# Mutating a nanobody against a RimI-like acetylase

The target is the ribosomal protein S18 acetylase RimI-like enzyme from Eubacteriales.

Target sequence: MEYRRATIHDVGQLAGIRVEMRNERENPQNSGTAEFYANTYRYFEQHLANDSFVAWVAVQDEEIIATSGIVFYSIPPVYSNITGSVAYIMNMYTKPTHRNKGIASALLSRLLEETRARNCTKITLNASEMGKPLYEKYGFQEAKNNMEYSLSF

Starting nanobody, numbered sequentially along the chain: QVQLQESGGGLVQPGGSLRLSCAASGFTVRRRAMGWFRQAPGKEREFVAASSARFNITNYADSVKGRFTISTDNAKNTVYLQMNSLNSGDTAVYYCAAPGRRYFFTTYEEDFAYWGQGTQVTVSS

The predicted pose of the binder on its target:
């Protein structure tokens, strides 16, 4: 088992695994998977190249079996985050056959090291019920007052 | 040596069905994009279907969507094209194709470097 940062050469696998993850969680039954793959591919291609998305992966037999990622972005500063820099953890996924082996914990630790290396003190994520105990163990706390509005076109 | 061999073409009546097969050697179909293209007499070759078996992704040309299904048998290293509700517009030589690089999915003809010799599908009354 190898843990490493993803590079531009991993974009095809990262896009495919994200399709696999979103299909598992959202269970889309309609067409659109090919478009989703293409858009995801372009996202990783661009954002791995400019370091606005950093990914750590677990690799076995030359195959990525688990992923993790951080989106780095800026918002107007507040006194609790003077730089305005934010790290959003996402894309946490382990193949079903490799779950419950500490892989997600190992990847999360590497993501947190990335945030420290950038002196980024605001770290957020949207936890699934399955992932919540892991994040709480690392010191994440539930943030209240988040609101969401979805538009349909 | 990468090789692709199509089979299953033939003559069929309108509304009929055929299943094309593409046996691959020299690479694993699970780990590479696979595509079906077709060329009618006097026309340019056109995209029909593509898949990624690894990630369970498929895409179809609008003209065949809902009638054709691409699928893969990893144990036989074979890709299939199930063609239902055939009409005269489906008459063509059908080609199986794979990219020269290890793309997991693509629909762009220029990405495909390895081509089978083709199998004729003729839809006539």
């Amino acid at each position: 088992m190898e843990y490493r940062r993803a590079t531009i050469h991993d974009v095809g696998q990262l896009a495919g695994i994200r399709v696999e993850m979103r299909n598992e969680r959202e269970n889309p039954q309609n067409s659109g998977t090919a478009e989703f793959y293409a858009n995801t591919y372009r996202y990783f291609e661009q954002h791995l190249a400019n370091d606005s998305f950093v990914a750590w992966v677990a690799v076995q037999d030359e195959e990525i079996i688990a992923t993790s990622g951080i989106v780095f972005y800026s918002i107007p500063p507040v006194y609790s985050n003077i730089t305005g820099s934010v790290a959003y953890i996402m894309n946490m996924y382990t193949k079903p056959t490799h779950r419950n082996k500490g892989i997600a914990s190992a990847l999360l630790s590497r993501l947190l090291e990335e945030t420290r290396a950038r002196n980024c003190t605001k770290i957020t994520l949207n936890a699934s019920e399955m992932g919540k105990p892991l994040y709480e163990k690392y010191g994440f706390q539930e943030a209240k007052n988040n609101m969401e509005y979805s538009l349909s076109f | 040596q990468v090789q692709l061999q199509e089979s299953g073409g033939g003559l069929v009546q309108p509304g009929g069905s055929l299943r094309l097969s593409c046996a691959a050697s020299g690479f694993t179909v699970r780990r590479r994009a696979m595509g079906w293209f077709r060329q009618a007499p006097g026309k340019e070759r056109e995209f029909v279907a593509a898949s990624s078996a690894r990630f369970n992704i498929t895409n179809y040309a609008d003209s065949v969507k809902g009638r054709f299904t691409i699928s893969t048998d990893n144990a036989k290293n074979t890709v299939y094209l199930q063609m239902n509700s055939l009409n005269s517009g489906d008459t063509a030589v059908y080609y199986c194709a794979a990219p020269g690089r290890r793309y997991f999915f693509t629909t762009y003809e220029e990405d495909f470097a390895y081509w089978g010799q083709g199998t004729q599908v003729t839809v006539s009354s």

Every structure and effect described here is computed, and none comes from a measurement.

1. The first mutant is Ile57→Thr/Phe104→Trp. The binder's Ile57, in CDR2, rests against the target's helical residues Val19, Thr33, Ala34 and Tyr37, while Phe104, in CDR3, covers target Gly12 and Gln13. Is this mutant predicted to improve on the parent sequence, the best design so far? Prediction: No, it is a large step backward. No dependable bound structure emerges. A smaller, polar threonine may suit the largely nonpolar patch poorly, though the two mutations cannot be judged separately here.

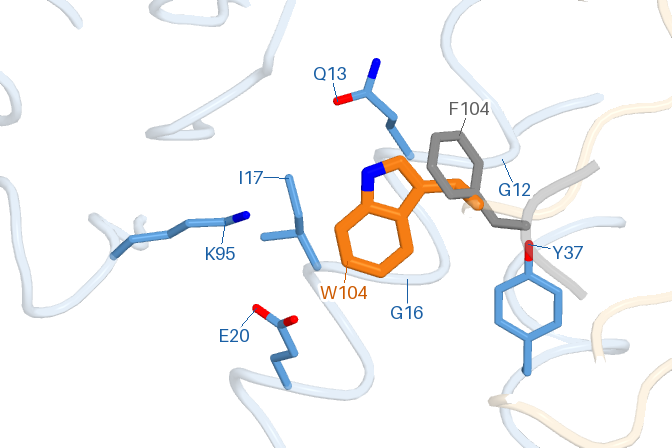
Phe104→Trp near target Gly12, Gln13 and Tyr37, with the old side chain gray, the new one orange and target residues blue. Dashes in these pictures mark polar contacts in a single prediction; only those that persist from model to model count as bonds in the text.

2. The binder's Phe55, in CDR2, lies along target Gln13, Gly16 and Ile17, and Ile57 reaches from Val19 to Tyr37. If the binder carried Phe55→Tyr/Ile57→Val, would its modelled binding get stronger? Prediction: No, it would weaken sharply. The binder has no reliable placement. Both changes are conservative, one adding a hydroxyl and the other removing a carbon, so the fit around this loop may be sensitive to small differences.

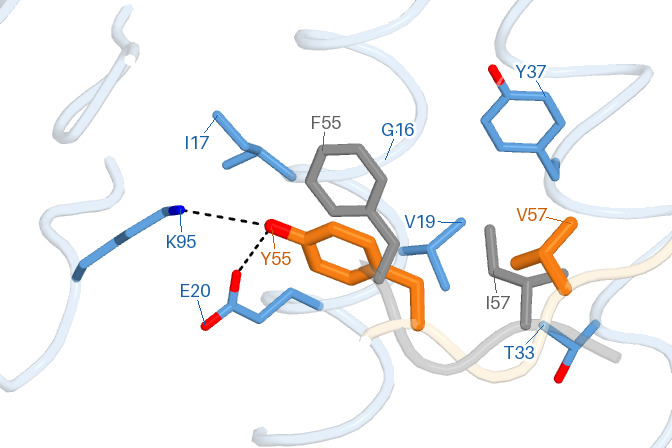
Phe55→Tyr/Ile57→Val beside target Gly16, Ile17, Val19 and Tyr37.

3. The binder's Arg54, in CDR2, forms salt bridges with target Glu20 and Glu63 but sits near the like-charged Lys95. Phe104 touches target Gly12 and Gln13. Suppose you might order Arg54→Leu/Phe104→Trp: should you expect better or worse binding than the parent sequence? Prediction: Neither, it is about the same, and the parent stays. Leu54 contacts Glu63 and makes a backbone hydrogen bond to Lys95, while Trp104 keeps the old ring's partners. The binder shifts, bringing its Arg31 to target Asp61 and Glu63 and pulling Ile57 off Thr33, Ala34 and Tyr37. New contacts and relief from repulsion may offset the losses. Tryptophan is tolerated here, which points suspicion in mutant 1 toward Thr57.

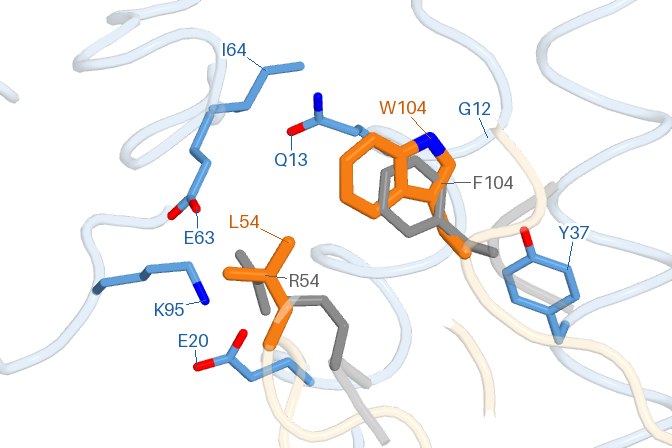
Arg54→Leu/Phe104→Trp with target Gly12, Gln13, Glu20, Glu63 and Lys95.

4. The binder's Asn56, in CDR2, only grazes target Thr33, whereas Ile57 is well seated on Val19, Thr33, Ala34 and Tyr37. Is predicted binding enhanced by Asn56→Asp/Ile57→Asn? Prediction: No, it is greatly diminished. The model cannot settle on a complex. A polar amide on this nonpolar patch is a plausible cause, and the added negative charge may also contribute.

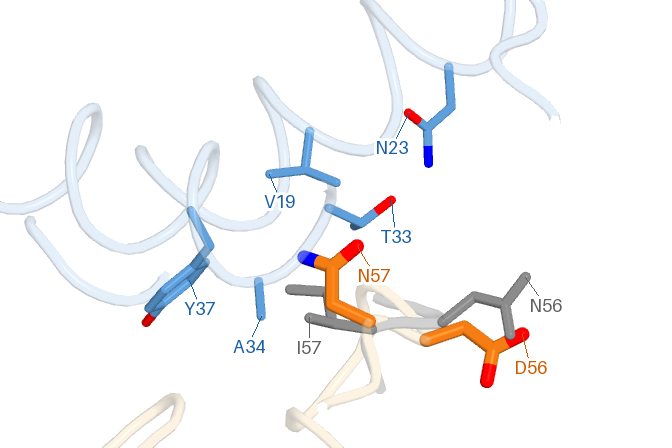
Asn56→Asp/Ile57→Asn, overlaid on the parent pose, near target Val19, Thr33, Ala34 and Tyr37.

5. The binder's Phe55 covers target Gln13, Gly16 and Ile17, and Thr58, also in CDR2, just brushes Ala34. How does Phe55→Met/Thr58→Met fare against the parent sequence in the model? Prediction: It fares much worse. Its position on the target is uncertain. Glycine has no side chain, so Gly16 leaves a flat stretch of helix that a ring may cover better than a flexible methionine. The part played by Met58 is unknown.

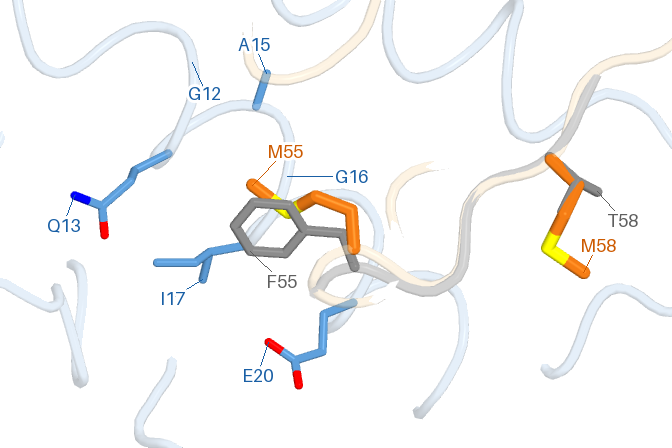
Phe55→Met/Thr58→Met, overlaid on the parent pose, near target Gln13, Gly16 and Ile17.

6. Phe55→Ile/Thr58→Ile alters the same binder positions, the ring over target Gly16 and the threonine at the edge of Ala34. Is it predicted to be an improvement on the parent sequence? Prediction: No, it is a long step backward. No trustworthy arrangement is found. Isoleucine is hydrophobic but branched, which suggests that shape matters at position 55, although position 58 has again changed too.

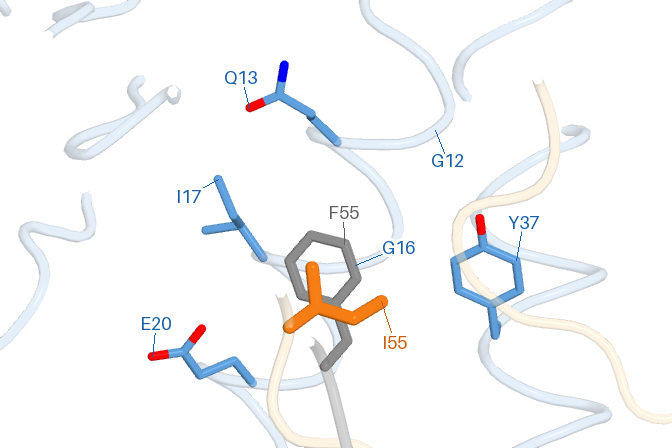
Phe55→Ile beside target Gln13, Gly16 and Ile17.

7. The binder's Phe55 meets target Gln13, Gly16 and Ile17, and its neighbor Asn56 has only a glancing contact with Thr33. With Phe55→Tyr/Asn56→Gly, would computed binding get stronger? Prediction: No, it would become far weaker. There is no credible complex to inspect. Glycine could loosen CDR2, but the contacts offer no explanation, and tyrosine has not been tested alone.

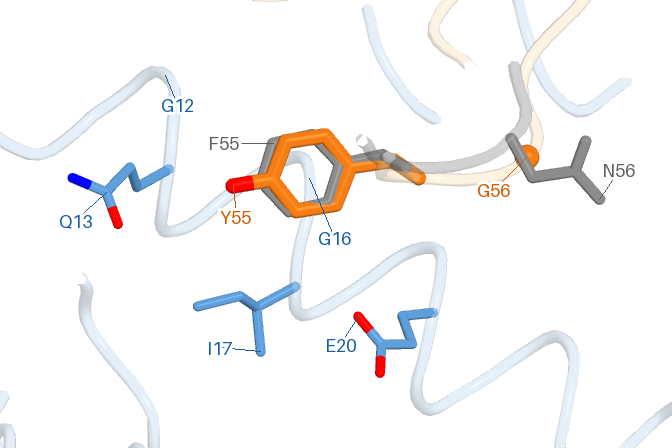
Phe55→Tyr/Asn56→Gly near target Gln13, Gly16, Ile17 and Glu20.

8. The binder's Phe55 lies over target Gly16 and its neighbors, while Phe105, in CDR3, leans on Ala34 and Tyr37. Would you expect Phe55→Asn/Phe105→Gly to bind better or worse than the parent sequence? Prediction: Worse; binding drops steeply. The binder finds no clear seat. Removing both rings probably leaves too little nonpolar surface against the target's helices.

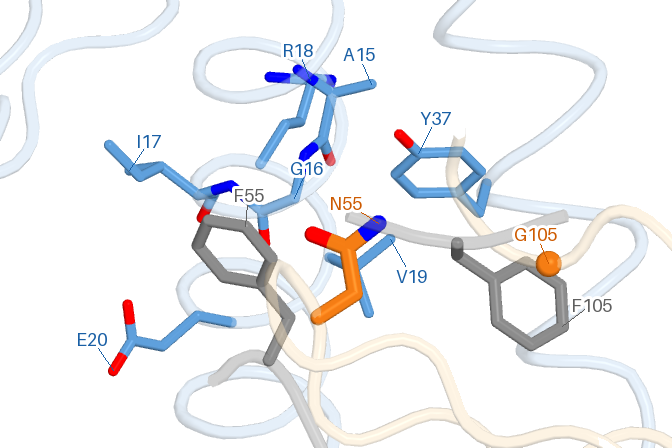
Phe55→Asn/Phe105→Gly, overlaid on the parent pose, near target Gly16, Ile17 and Tyr37.

9. The binder's Ile57 and Phe105 share target Ala34 and Tyr37, with Ile57 also reaching Val19 and Thr33. Does Ile57→Val/Phe105→Leu enhance predicted binding? Prediction: No, it is strongly diminished. The bound geometry is unresolved. Both replacements are nonpolar but smaller, so together they may underfill the shared patch.

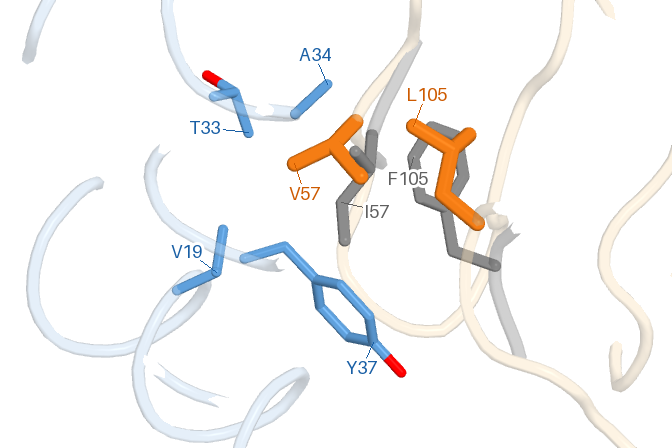
Ile57→Val/Phe105→Leu, overlaid on the parent pose, near target Val19, Thr33, Ala34 and Tyr37.

10. In the binder's CDR3, Tyr103 has no lasting target contact, and Phe104 sits on target Gly12 and Gln13. How does Tyr103→His/Phe104→Tyr fare in the model compared with the parent sequence? Prediction: It fares better and becomes the new parent. The binder repositions, with His103 against Gln13 and Tyr104 against target Tyr37 and Tyr41. Binder Arg31 and Arg54 press on Glu63, and Arg54 gains a hydrogen bond to Gln13 while losing its salt bridge with Glu20. Ile57 leaves Ala34 and Tyr37. The gain may come from engaging both CDR3 rings, but neither mutation can claim it alone.

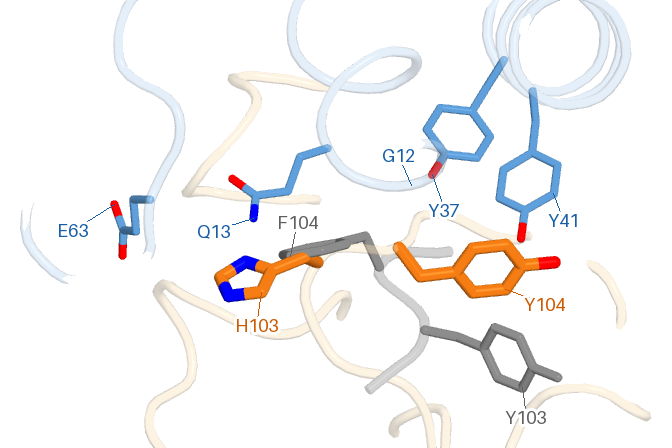
Tyr103→His/Phe104→Tyr with target Gln13, Tyr37, Tyr41 and Glu63.

11. In the new parent sequence, Ile57 touches target Val19, and Asn59, in CDR2, makes a backbone hydrogen bond to the target's loop residue Asn30. Is Ile57→Leu/Asn59→Gly predicted to be an improvement? Prediction: No, it is a step backward. Leu57 keeps Val19 and adds Thr33, and binder His103 reaches target Glu63, but Gly59 has no steady partner. A more flexible backbone, or leucine's different shape, may cost more than the added contacts return.

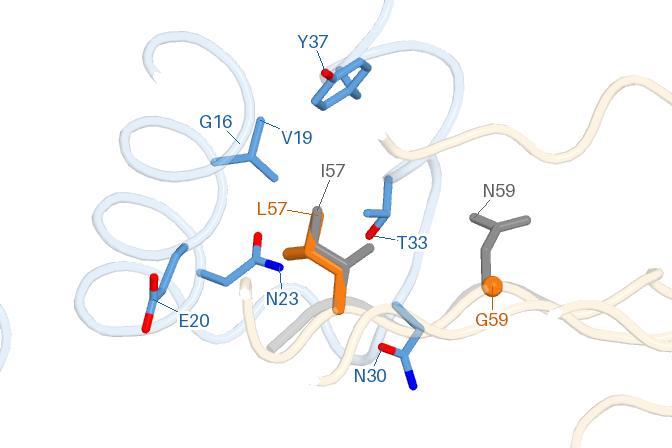
Ile57→Leu/Asn59→Gly near target Val19, Asn30 and Thr33.

12. The binder's Arg30, in CDR1, forms a salt bridge with target Glu63, and Phe55 still covers Gln13, Gly16 and Ile17. If the binder carried Arg30→Asn/Phe55→Asn, would modelled binding get stronger? Prediction: No, it would weaken greatly. No convincing complex forms. Asparagine supplies neither a positive charge nor a broad ring, and either loss could matter.

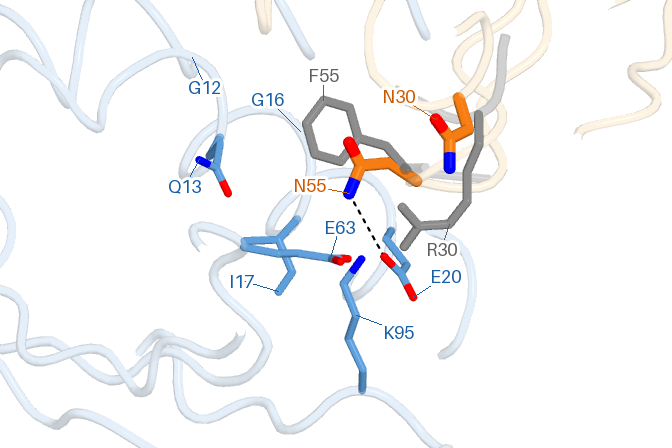
Arg30→Asn/Phe55→Asn near target Gln13, Gly16, Ile17 and Glu63.

13. The binder's Arg32, in CDR1, makes no consistent contact, while Tyr104 lies against target Tyr37 and Tyr41. Before ordering Arg32→Tyr/Tyr104→Phe, should you expect better or worse binding than the parent sequence? Prediction: Worse; binding falls a long way. Tyr32 also finds no partner, and Phe104 returns to target Gly12 and Gln13. As the binder shifts, Ile57 regains Ala34 and Tyr37, but Arg30 and Arg31 lose their salt bridges with Glu63. The hydroxyl at 104 may help set the more favorable orientation, though an indirect role for Arg32 remains possible.

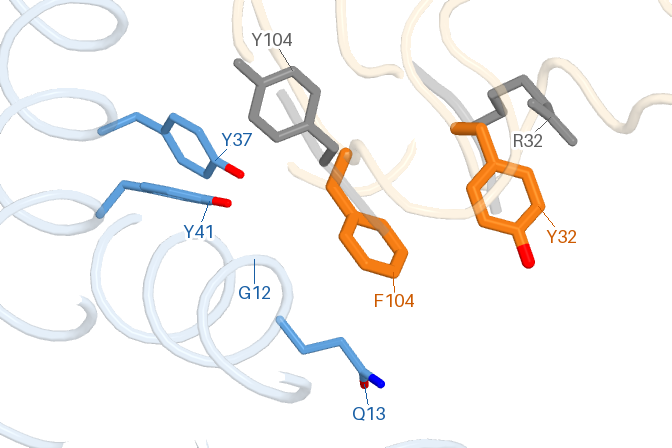
Arg32→Tyr/Tyr104→Phe with target Gly12, Gln13, Tyr37 and Tyr41.

14. In the binder's CDR3, Arg101 hydrogen-bonds to target Tyr41, and His103 touches Gln13. Is computed binding enhanced by Arg101→Ala/His103→Tyr? Prediction: No, it is diminished. Neither new residue holds a contact. The binder moves, so that Arg54 recovers target Glu20 but loses its hydrogen bonds to Gln13 and the Ile64 backbone, along with its close fit against Glu63. Ile57 returns to Ala34 and Tyr37. These gains apparently fail to make up for the losses, including the weaker grip of CDR3.

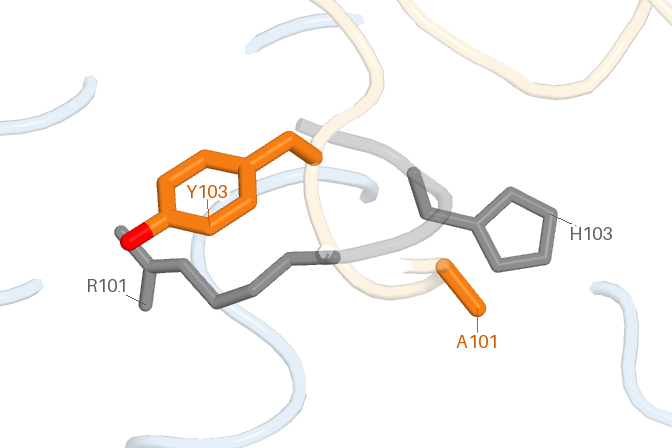
Arg101→Ala/His103→Tyr, with the parent binder overlaid on the mutant's pose and no target residue near enough to draw.

15. The binder's Phe55 rests on target Gln13, Gly16 and Ile17, and His103 also meets Gln13. How does Phe55→Tyr/His103→Phe fare against the parent sequence in the model? Prediction: It fares better and is carried forward. Tyr55 stays on Gly16 and Ile17, while Phe103 spans Gln13 and Glu63. Binder Arg54 regains its salt bridge with Glu20 and lies against Lys95, giving up its hydrogen bonds to Gln13 and Ile64. Arg31 eases off Glu63, and Arg30 comes near the like-charged Lys95. The wider reach of Phe103 may help, but it is not isolated. Tyr55 is acceptable here, so the losses in mutants 2 and 7 may reflect its partner mutations or the earlier CDR3.

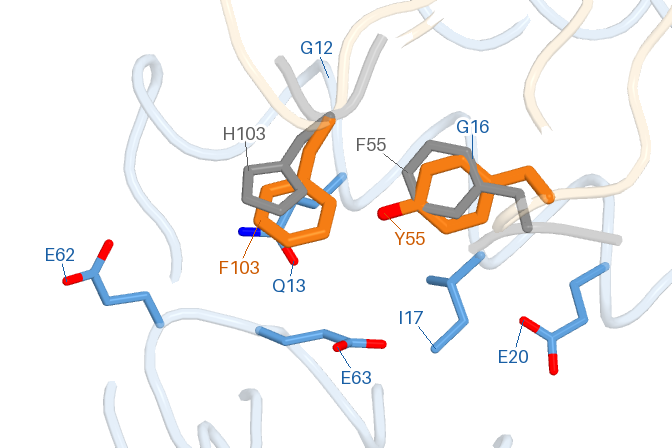
Phe55→Tyr/His103→Phe with target Gln13, Gly16, Ile17, Glu20 and Glu63.

Mutant 15 is the best design overall. It differs from the start by Phe55→Tyr/Tyr103→Phe/Phe104→Tyr and is predicted to bind far better, with a confidently modelled interface.

Final sequence: QVQLQESGGGLVQPGGSLRLSCAASGFTVRRRAMGWFRQAPGKEREFVAASSARYNITNYADSVKGRFTISTDNAKNTVYLQMNSLNSGDTAVYYCAAPGRRFYFTTYEEDFAYWGQGTQVTVSS

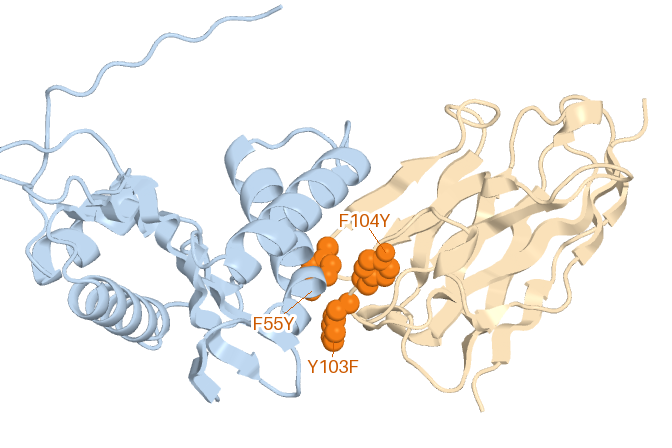
The final complex, with the target pale blue, the binder pale orange and the side chains that differ from the start as orange spheres.

On the target's helices, the predictions favor an aromatic ring at binder position 55 over Gly16 and Ile17, isoleucine at 57 against Val19, Thr33, Ala34 and Tyr37, and phenylalanine at 105 beside Ala34 and Tyr37. In the best design, binder Phe103 bridges target Gln13 and Glu63, while Tyr104 and Arg101 engage Tyr41.

The target's acidic patch is met by binder arginines: Arg30 at Glu63, Arg31 at the Asp61 backbone, Arg54 at Glu20 and Glu63, and Arg102 at Glu62. Target Lys95 is close enough to temper that benefit, and Arg54 is replaceable in one combination.

The predictions argue against losing the ring at 55, shrinking 57 or 105, making 57 polar, or placing glycine at 56 or 59. Because every mutant carries two mutations, these preferences are inferred from pairs, and a residue that loses in one setting may still serve in another.